A binder for this site on the DUF1064 domain-containing protein of Ligilactobacillus pobuzihii must cover a patch of mixed chemistry. Greasy side chains on the strands lie among polar groups and charges of both signs, and burying a polar group is costly unless it finds a partner.

Target sequence: MLDGYRFDSQQEASFYRQFIRGKCQQVSVHRPIRIIEPYQLGGTDCKGHDYKPDFVVIDQSGRGHLIDVKNSFTGYGVKADARLRFALIQSTQNQPVEVVIPRKGWFWLKIMDTKKKFEPIKMTSLDYDIHDYIGQ

Starting minibinder, 89 residues: GEEQVVTVRKSGGRFPFTFKDDDIDDAMKVLQAMNKVVREVERSSSESDEPEKVIIRYRRRGDSYDIELDFYNKNGRKVDSRKITVKVQ

Predicted starting complex, target first:
């Protein structure tokens, strides 16, 4: 437990310690975001679905980040259900999911589900505008 | 709700917006919308019309924020004005 948060992995704790703690306006850990509202199928009620990014962050420049920490970008690191959840939140809320792999003092950054391959980018902080990399 | 007025000056090539809302999702939506407006204004501006200051007027109305952004260049001349509504609930 770090700063009152319970992280699911050492990679999450590492990313928080290195790039979020003391460096962001706001952070929420494991906050559920509604991606599919409850709905009717004929006369039958169907439940909604949430996505829980590892972090929701407002950086010091007032930019929002949805962050998902992974060990790798391969199919072992990012499974099909995660990719579908990323596509749902990105398409329905026009908010990128920033998939990151932390290292010592820096991290890889990738946006999944792009038509043109997004080559991972080396970053040293969250102080960036993702639209510089994906367009406006 | 009551109208709030905030003046933000460009620093380090960016407008360092802050926005107070108890719900981080609502704050994210507002900040995303305002940063999109800044990108649009900057993309359409000439070098002499580069915005250096923005005055933001905003008010909560039910499930939405009404926001007006007035942009000024280094000489104090208004170079753009945008009005947006951001649904947060």
């Amino acid at each position: 437990m770090l700063d009152g948060y319970r992280f699911d992995s050492q990679q999450e704790a590492s990313f928080y310690r290195q790039f979020i703690r003391g460096k962001c306006q706001q952070v929420s850990v494991h906050r559920p975001i509604r991606i599919i509202e409850p709905y009717q199928l004929g006369g039958t009620d169907c439940k909604g679905h949430d996505y829980k990014p590892d972090f929701v962050v407002i950086d010091q420049s007032g930019r929002g980040h949805l962050i998902d920490v992974k060990n790798s970008f391969t199919g072992y690191g990012v499974k099909a259900d995660a990719r579908l959840r990323f596509a749902l939140i990105q398409s329905t809320q026009n908010q990128p999911v920033e998939v990151v792999i932390p290292r010592k003092g820096w991290f890889w950054l990738k946006i999944m589900d792009t038509k043109k391959k997004f080559e991972p980018i080396k970053m040293t902080s969250l102080d960036y505008d993702i639209h510089d990399y994906i367009g406006q | 709700g009551e109208e709030q007025v905030v003046t933000v000056r460009k620093s380090g090539g960016r407008f360092p917006f802050t926005f107070k809302d108890d719900d981080i999702d609502d704050a994210m939506k507002v900040l995303q919308a305002m940063n999109k407006v800044v990108r649009e204004v900057e993309r359409s501006s000439s070098e002499s019309d580069e915005p250096e200051k923005v005055i933001i007027r905003y008010r909560r109305r039910g499930d939405s924020y009404d926001i007006e952004l007035d942009f000024y260049n280094k000489n104090g001349r208004k170079v753009d004005s945008r009005k947006i509504t951001v649904k947060v609930q």

All structures and binding changes here are computed, and none has been checked by experiment. Each trial is compared with the working design, the best so far.

The first trial, P16Q, replaces a loop proline that only grazes target Q60 and S61. Scoring the swap suggests essentially unchanged binding. The glutamine rests against S61, apparently to little benefit, and the proline stays.

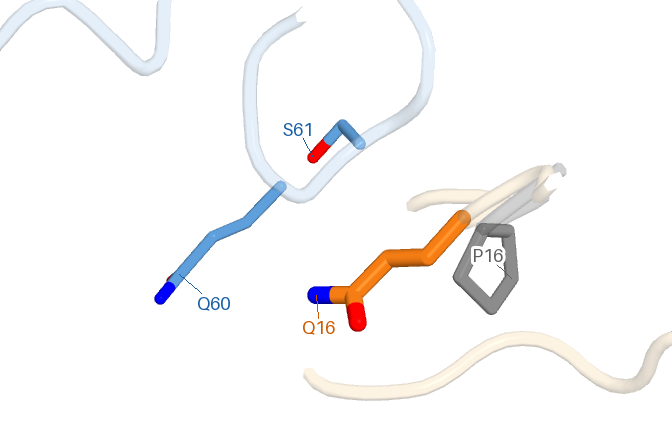
P16Q beside target Q60 and S61, with the old side chain gray, the new one orange and the target's residues blue. Only one of the repeated predictions is pictured each time, with dashes for its possible hydrogen bonds; a bond that most other predictions lack is treated as absent in the text.

I24S changes an isoleucine in the binder's first helix that nestles among target Q26, V27, S28, R31, V56 and I58. Predicted binding strength is lower than for the working design. The variant has no reliable docked position, probably because a small, polar serine cannot cover this broad patch. I24 is kept.

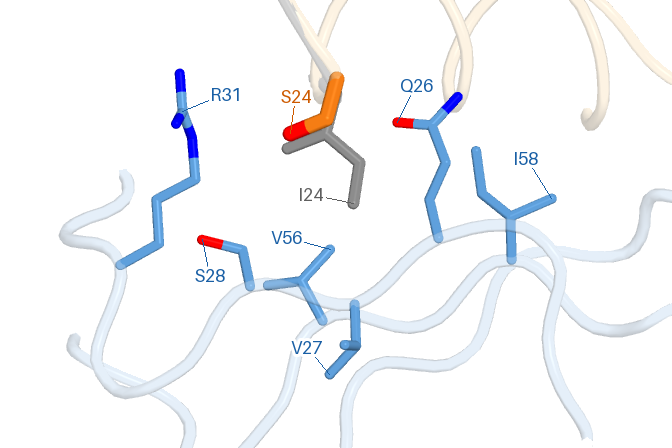
I24S laid onto the earlier design's pose, with target Q26, V27, S28, R31, V56 and I58.

F17L/M28A alters a loop residue whose backbone hydrogen-bonds to target Q25, and a helix methionine lying against target V56, I58, G64 and L66. In the model, the variant looks like a far worse binder and cannot be placed with confidence. Losing the methionine's nonpolar bulk is a plausible cause, but the swaps cannot be separated. Neither is kept.

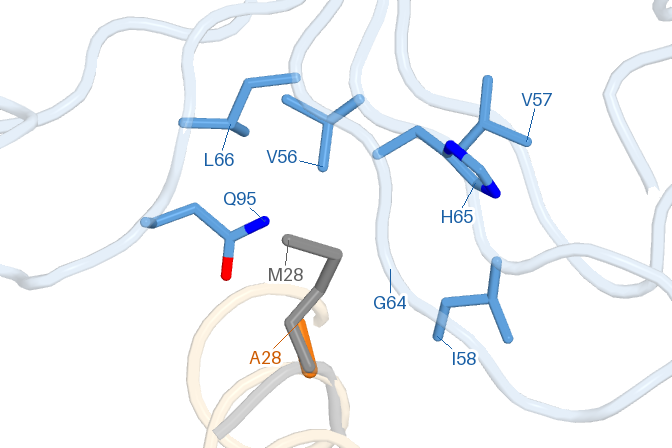
M28A laid onto the earlier design's pose, with target V56, I58, G64, L66 and their neighbors.

N35H replaces a helix asparagine that hydrogen-bonds to the backbone of target G62. The binder is expected to bind about as avidly as the working design. Histidine bonds to the backbone at S61 and G62 and leans on R63, perhaps just trading one adequate arrangement for another. N35 stays.

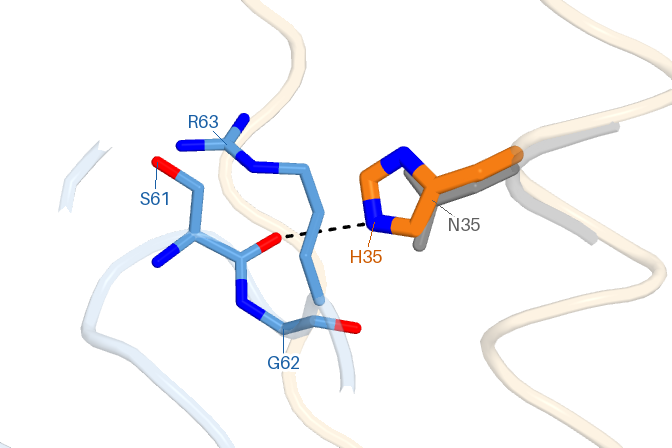
N35H with target S61, G62 and R63.

A27F changes a helix alanine at the fringe of target Q26 and I58. As a result, predicted affinity is lost. No dependable pose emerges, and the likely explanation is that a phenyl ring has too little room here. The alanine remains.

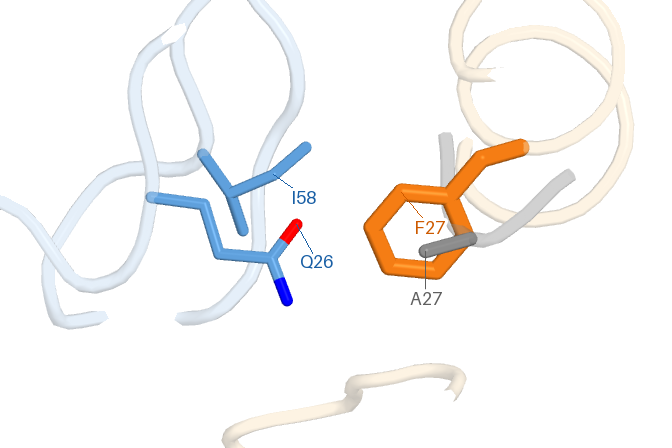
A27F with target Q26 and I58.

F15H replaces a loop phenylalanine that hardly reaches target S61. Scoring it suggests poorer binding, and the variant's placement is uncertain. So faint a contact does not explain the loss, though the ring may support the binder's own loop. F15 stays.

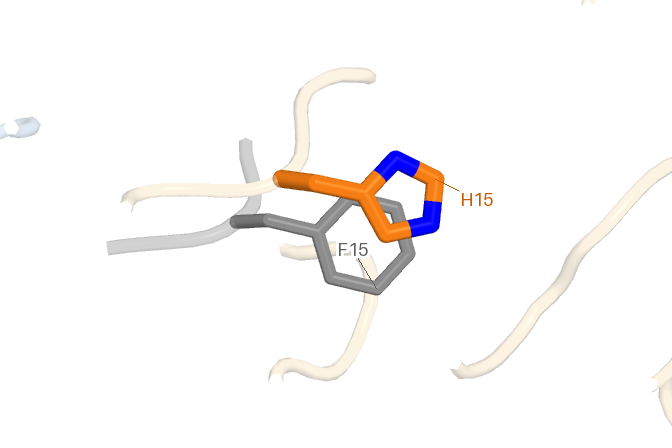
F15H, with no target residue close enough to be drawn.

D25I/L31G changes two helix residues: an aspartate salt-bridged to target R31, and a leucine resting on target I58 and G62. Predicted binding strength is higher, and this becomes the working design. I25 lies against target R31, I33 and V56, while the glycine scarcely meets G62. Nearby, binder M28 exchanges V56 for Q95, I24 leaves R31, and N35 loses its bond to G62. Wider nonpolar coverage may outweigh the lost salt bridge, but neither swap can be credited alone.

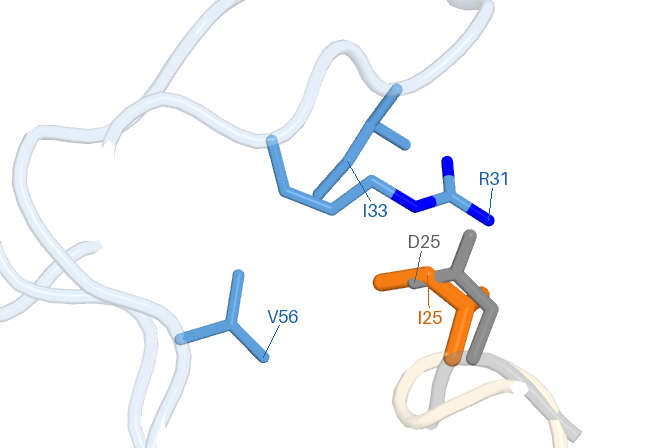
D25I with target R31, I33 and V56.

R39L replaces a helix arginine that lies along target H131 and Q136 and hydrogen-bonds to the latter. The modelled variant looks like a worse binder. Leucine only brushes D129 and Q136, and presumably lacks the reach and charge that suit this polar region. R39 is retained.

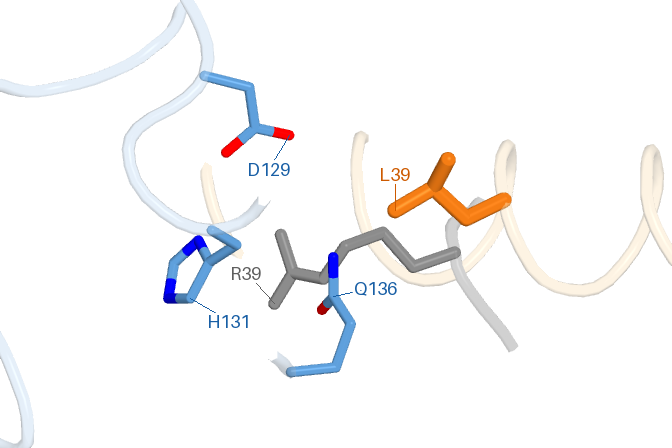
R39L with target D129, H131 and Q136.

N35H is tried again, now that the asparagine only skims target S61, G62 and R63. The variant should, by prediction, bind more avidly, and it is carried forward. Histidine hydrogen-bonds to the S61 backbone and presses against S61 and R63, although binder M28 loses touch with I58. The same swap probably helps now because it supplies a bond where the asparagine no longer makes one.

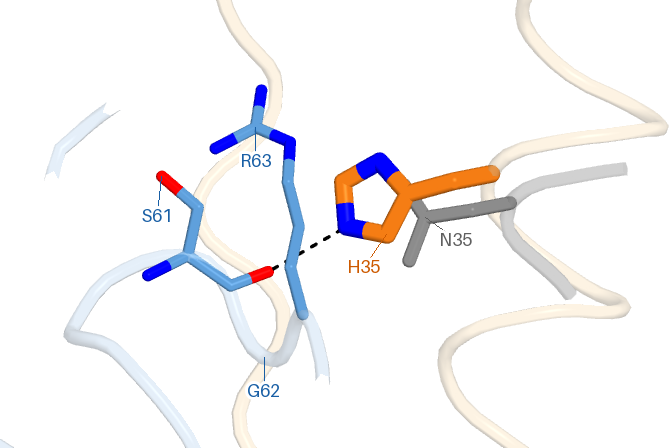
N35H with target S61, G62 and R63.

D23A removes a loop aspartate that forms a salt bridge with target R31. Computed affinity falls as a result. Alanine makes no lasting contact, and binder I24's return to R31 does not appear to compensate for the lost charge pair. D23 stays.

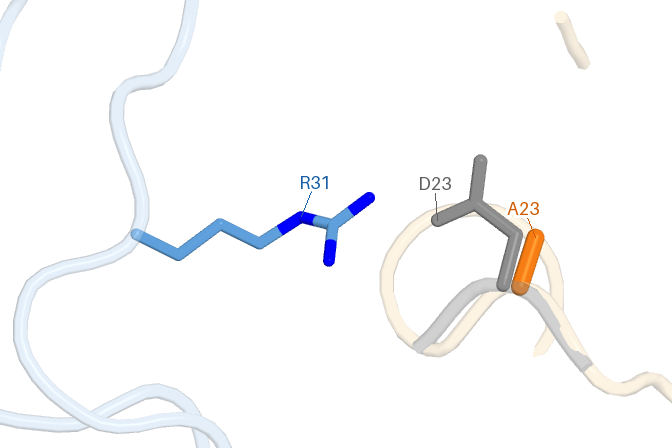
D23A with target R31.

F17N changes the loop residue whose backbone now hydrogen-bonds to target Q25 and to the backbone of S61 and G62. Scoring it suggests far poorer binding, so F17 is kept. The asparagine touches G62, but those bonds are gone. Binder A27 also leaves I58, and H35 gives up S61 while gaining a bond to D129. Since the lost bonds at position 17 use the main chain, the phenyl ring may act indirectly by holding the loop in shape.

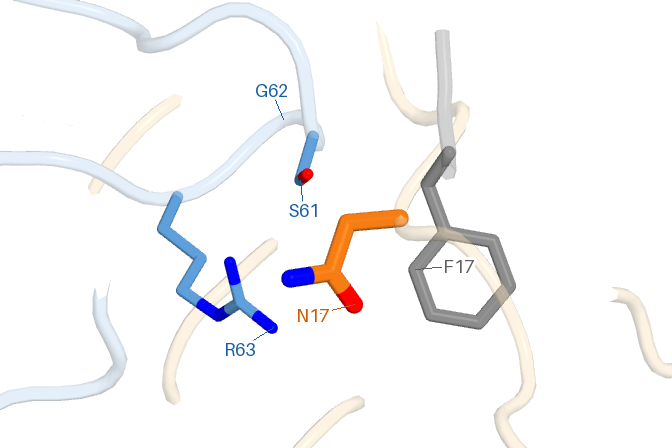
F17N with target S61, G62 and R63.

R39T replaces the arginine, which now forms a salt bridge with target D129 besides its contacts with H131 and Q136. Predicted binding strength is far lower, and no trustworthy pose is found. Threonine is probably too short, and has no charge to offer the aspartate. The swap is dropped.

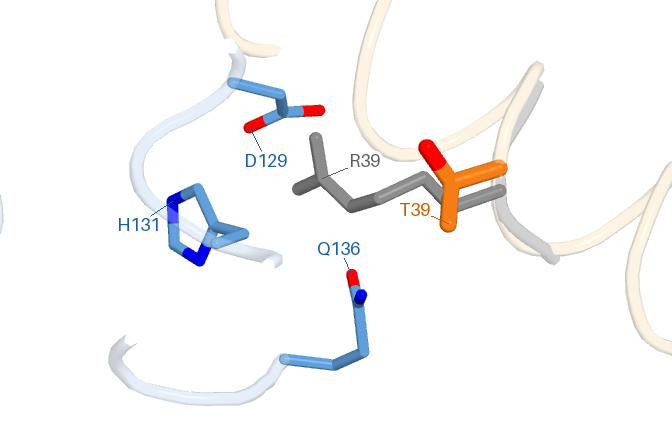
R39T laid onto the earlier design's pose, with target D129, H131 and Q136.

R39K exchanges the same arginine, with the same partners. In the model it looks like neither a better nor a worse binder. Lysine forms salt bridges with target D129 and D132, while binder R43 slips off Q136. A long, positive side chain thus seems to be the requirement. Arginine stays in the working design.

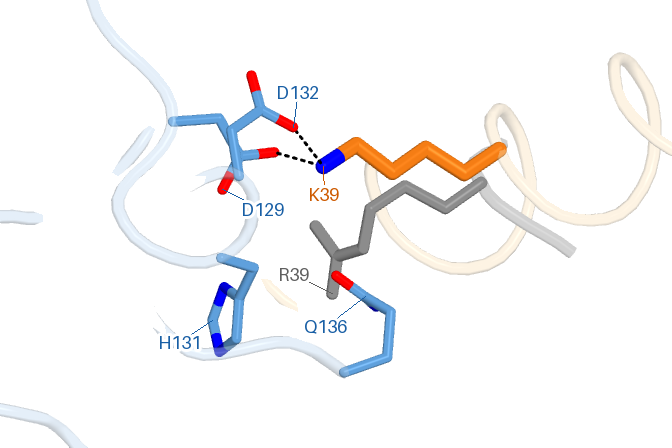
R39K with target D129, H131, D132 and Q136.

Q32N shortens a helix glutamine that hydrogen-bonds to the backbone of target N94. The binder is expected to bind more avidly, and the swap is adopted. Asparagine bonds instead to the G64 backbone and to Q95. With one methylene fewer, the same amide appears better placed to bridge these two parts of the target.

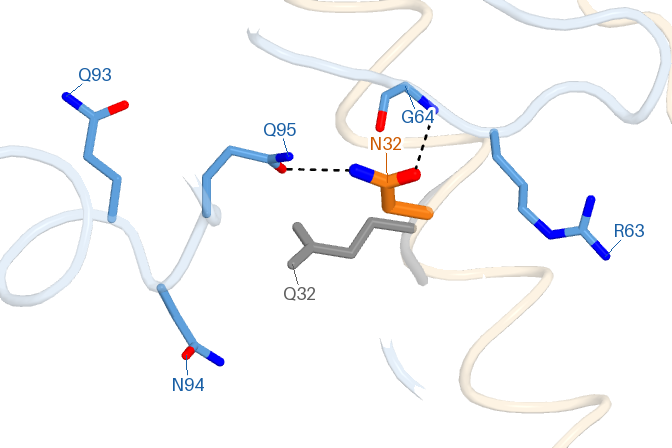
Q32N with target R63, G64, Q93, N94 and Q95.

R43Q replaces a helix arginine resting on target Q136. Predicted affinity is neither clearly gained nor lost. Glutamine barely reaches Q136, which suggests that this outlying contact contributes little. R43 remains.

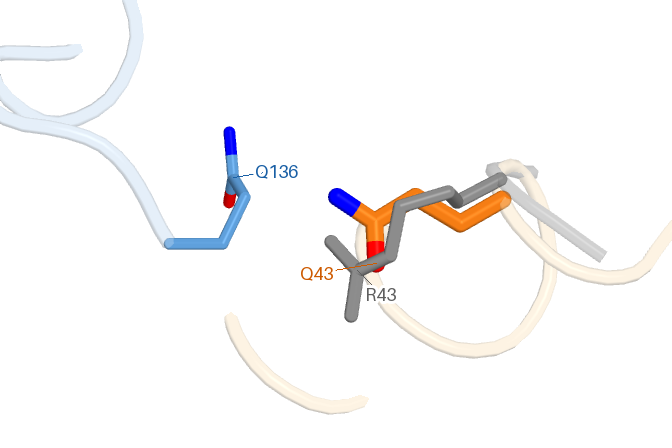
R43Q with target Q136.

D26N neutralizes a helix aspartate that has no persistent contact with the target. Scoring it suggests better binding, and it joins the working design. The asparagine makes no steady contact either, so contacts do not explain the gain. An effect on overall charge or on the helix is possible.

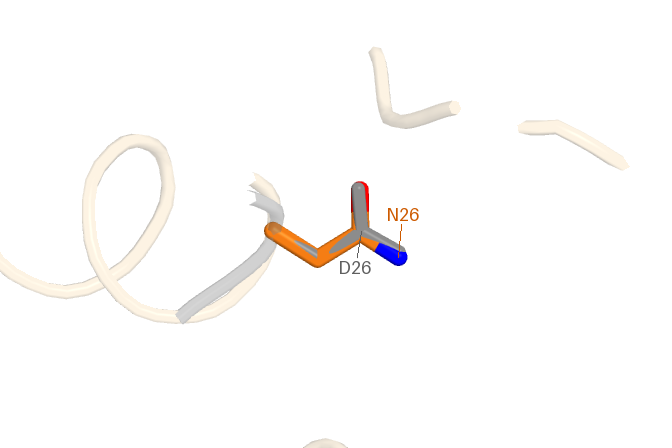
D26N, with no target residue close enough to be drawn.

H35F replaces the histidine that bonds to the target S61 backbone and lies against S61 and R63. Predicted binding strength is lower. Phenylalanine touches S61, G62 and R63 but cannot form the hydrogen bond, so a ring alone seems insufficient. H35 is kept.

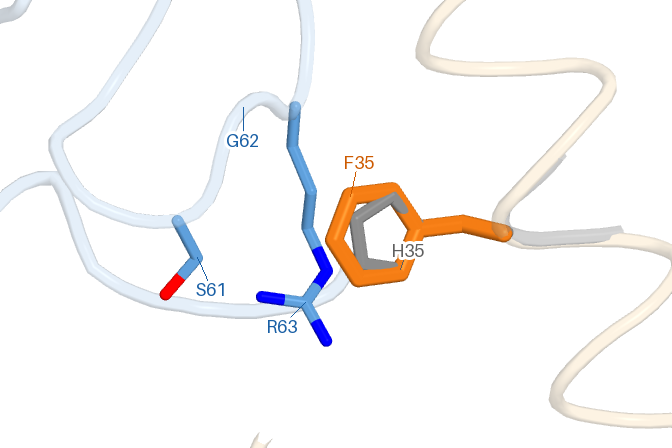
H35F with target S61, G62 and R63.

R39M changes the arginine that pairs with target D129 and lies against H131. The modelled variant looks like a worse binder and is set aside. Methionine reaches Q136, and the backbone of binder F19 gains a bond to target Q26, but the salt bridge is gone. Length without positive charge apparently falls short.

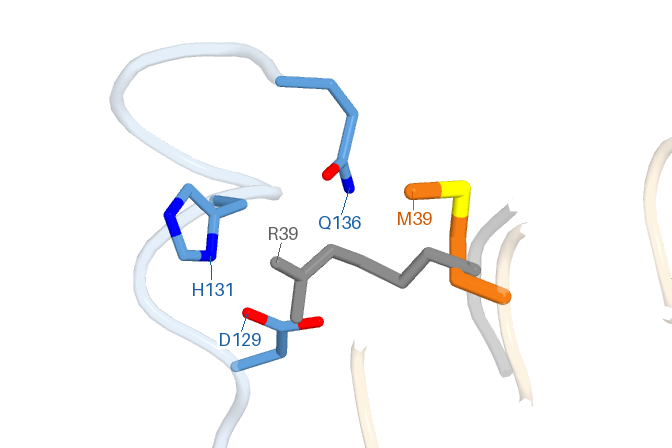
R39M with target D129, H131 and Q136.

The best design carries D25I/D26N/L31G/Q32N/N35H. It is predicted to bind far better than the starting design, with a confidently modelled interface.

Final sequence: GEEQVVTVRKSGGRFPFTFKDDDIINAMKVGNAMHKVVREVERSSSESDEPEKVIIRYRRRGDSYDIELDFYNKNGRKVDSRKITVKVQ

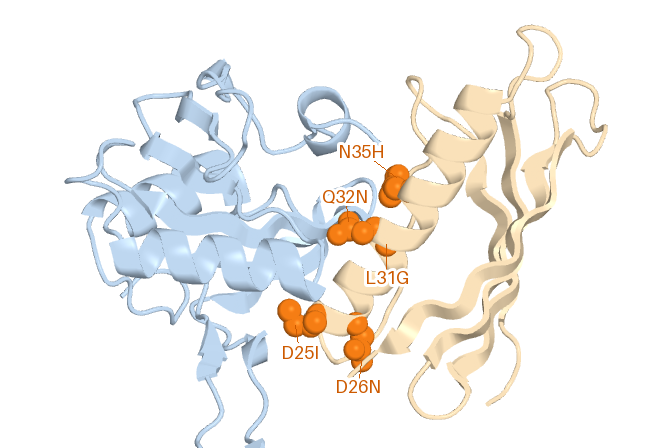
The whole final complex, with the target pale blue, the binder pale orange and the side chains that differ from the start as orange spheres.

For this target, the predictions favor a nonpolar helix face over the strands. Binder I24 covers target Q26, V27, S28, V56 and I58, with a small residue beside it at position 27. I25 reaches target R31, I33 and V56, and M28 meets target G64, L66 and Q95, although these two positions, like binder 31, were changed only in paired swaps.

Around that core, the predictions favor matched polar groups: binder D23 against target R31, N32 between target G64 and Q95, H35 on the target S61 backbone, and arginine or lysine at position 39 facing target D129. They also favor phenylalanine at loop positions 15 and 17 and, for unclear reasons, asparagine over aspartate at 26. Binder positions 16 and 43 tolerate glutamine. The swaps to avoid, on these predictions, are those that put a small polar residue at 24, crowd 27, make the loop phenylalanines polar, remove the hydrogen bond at 35, or strip the charge from 23 or 39.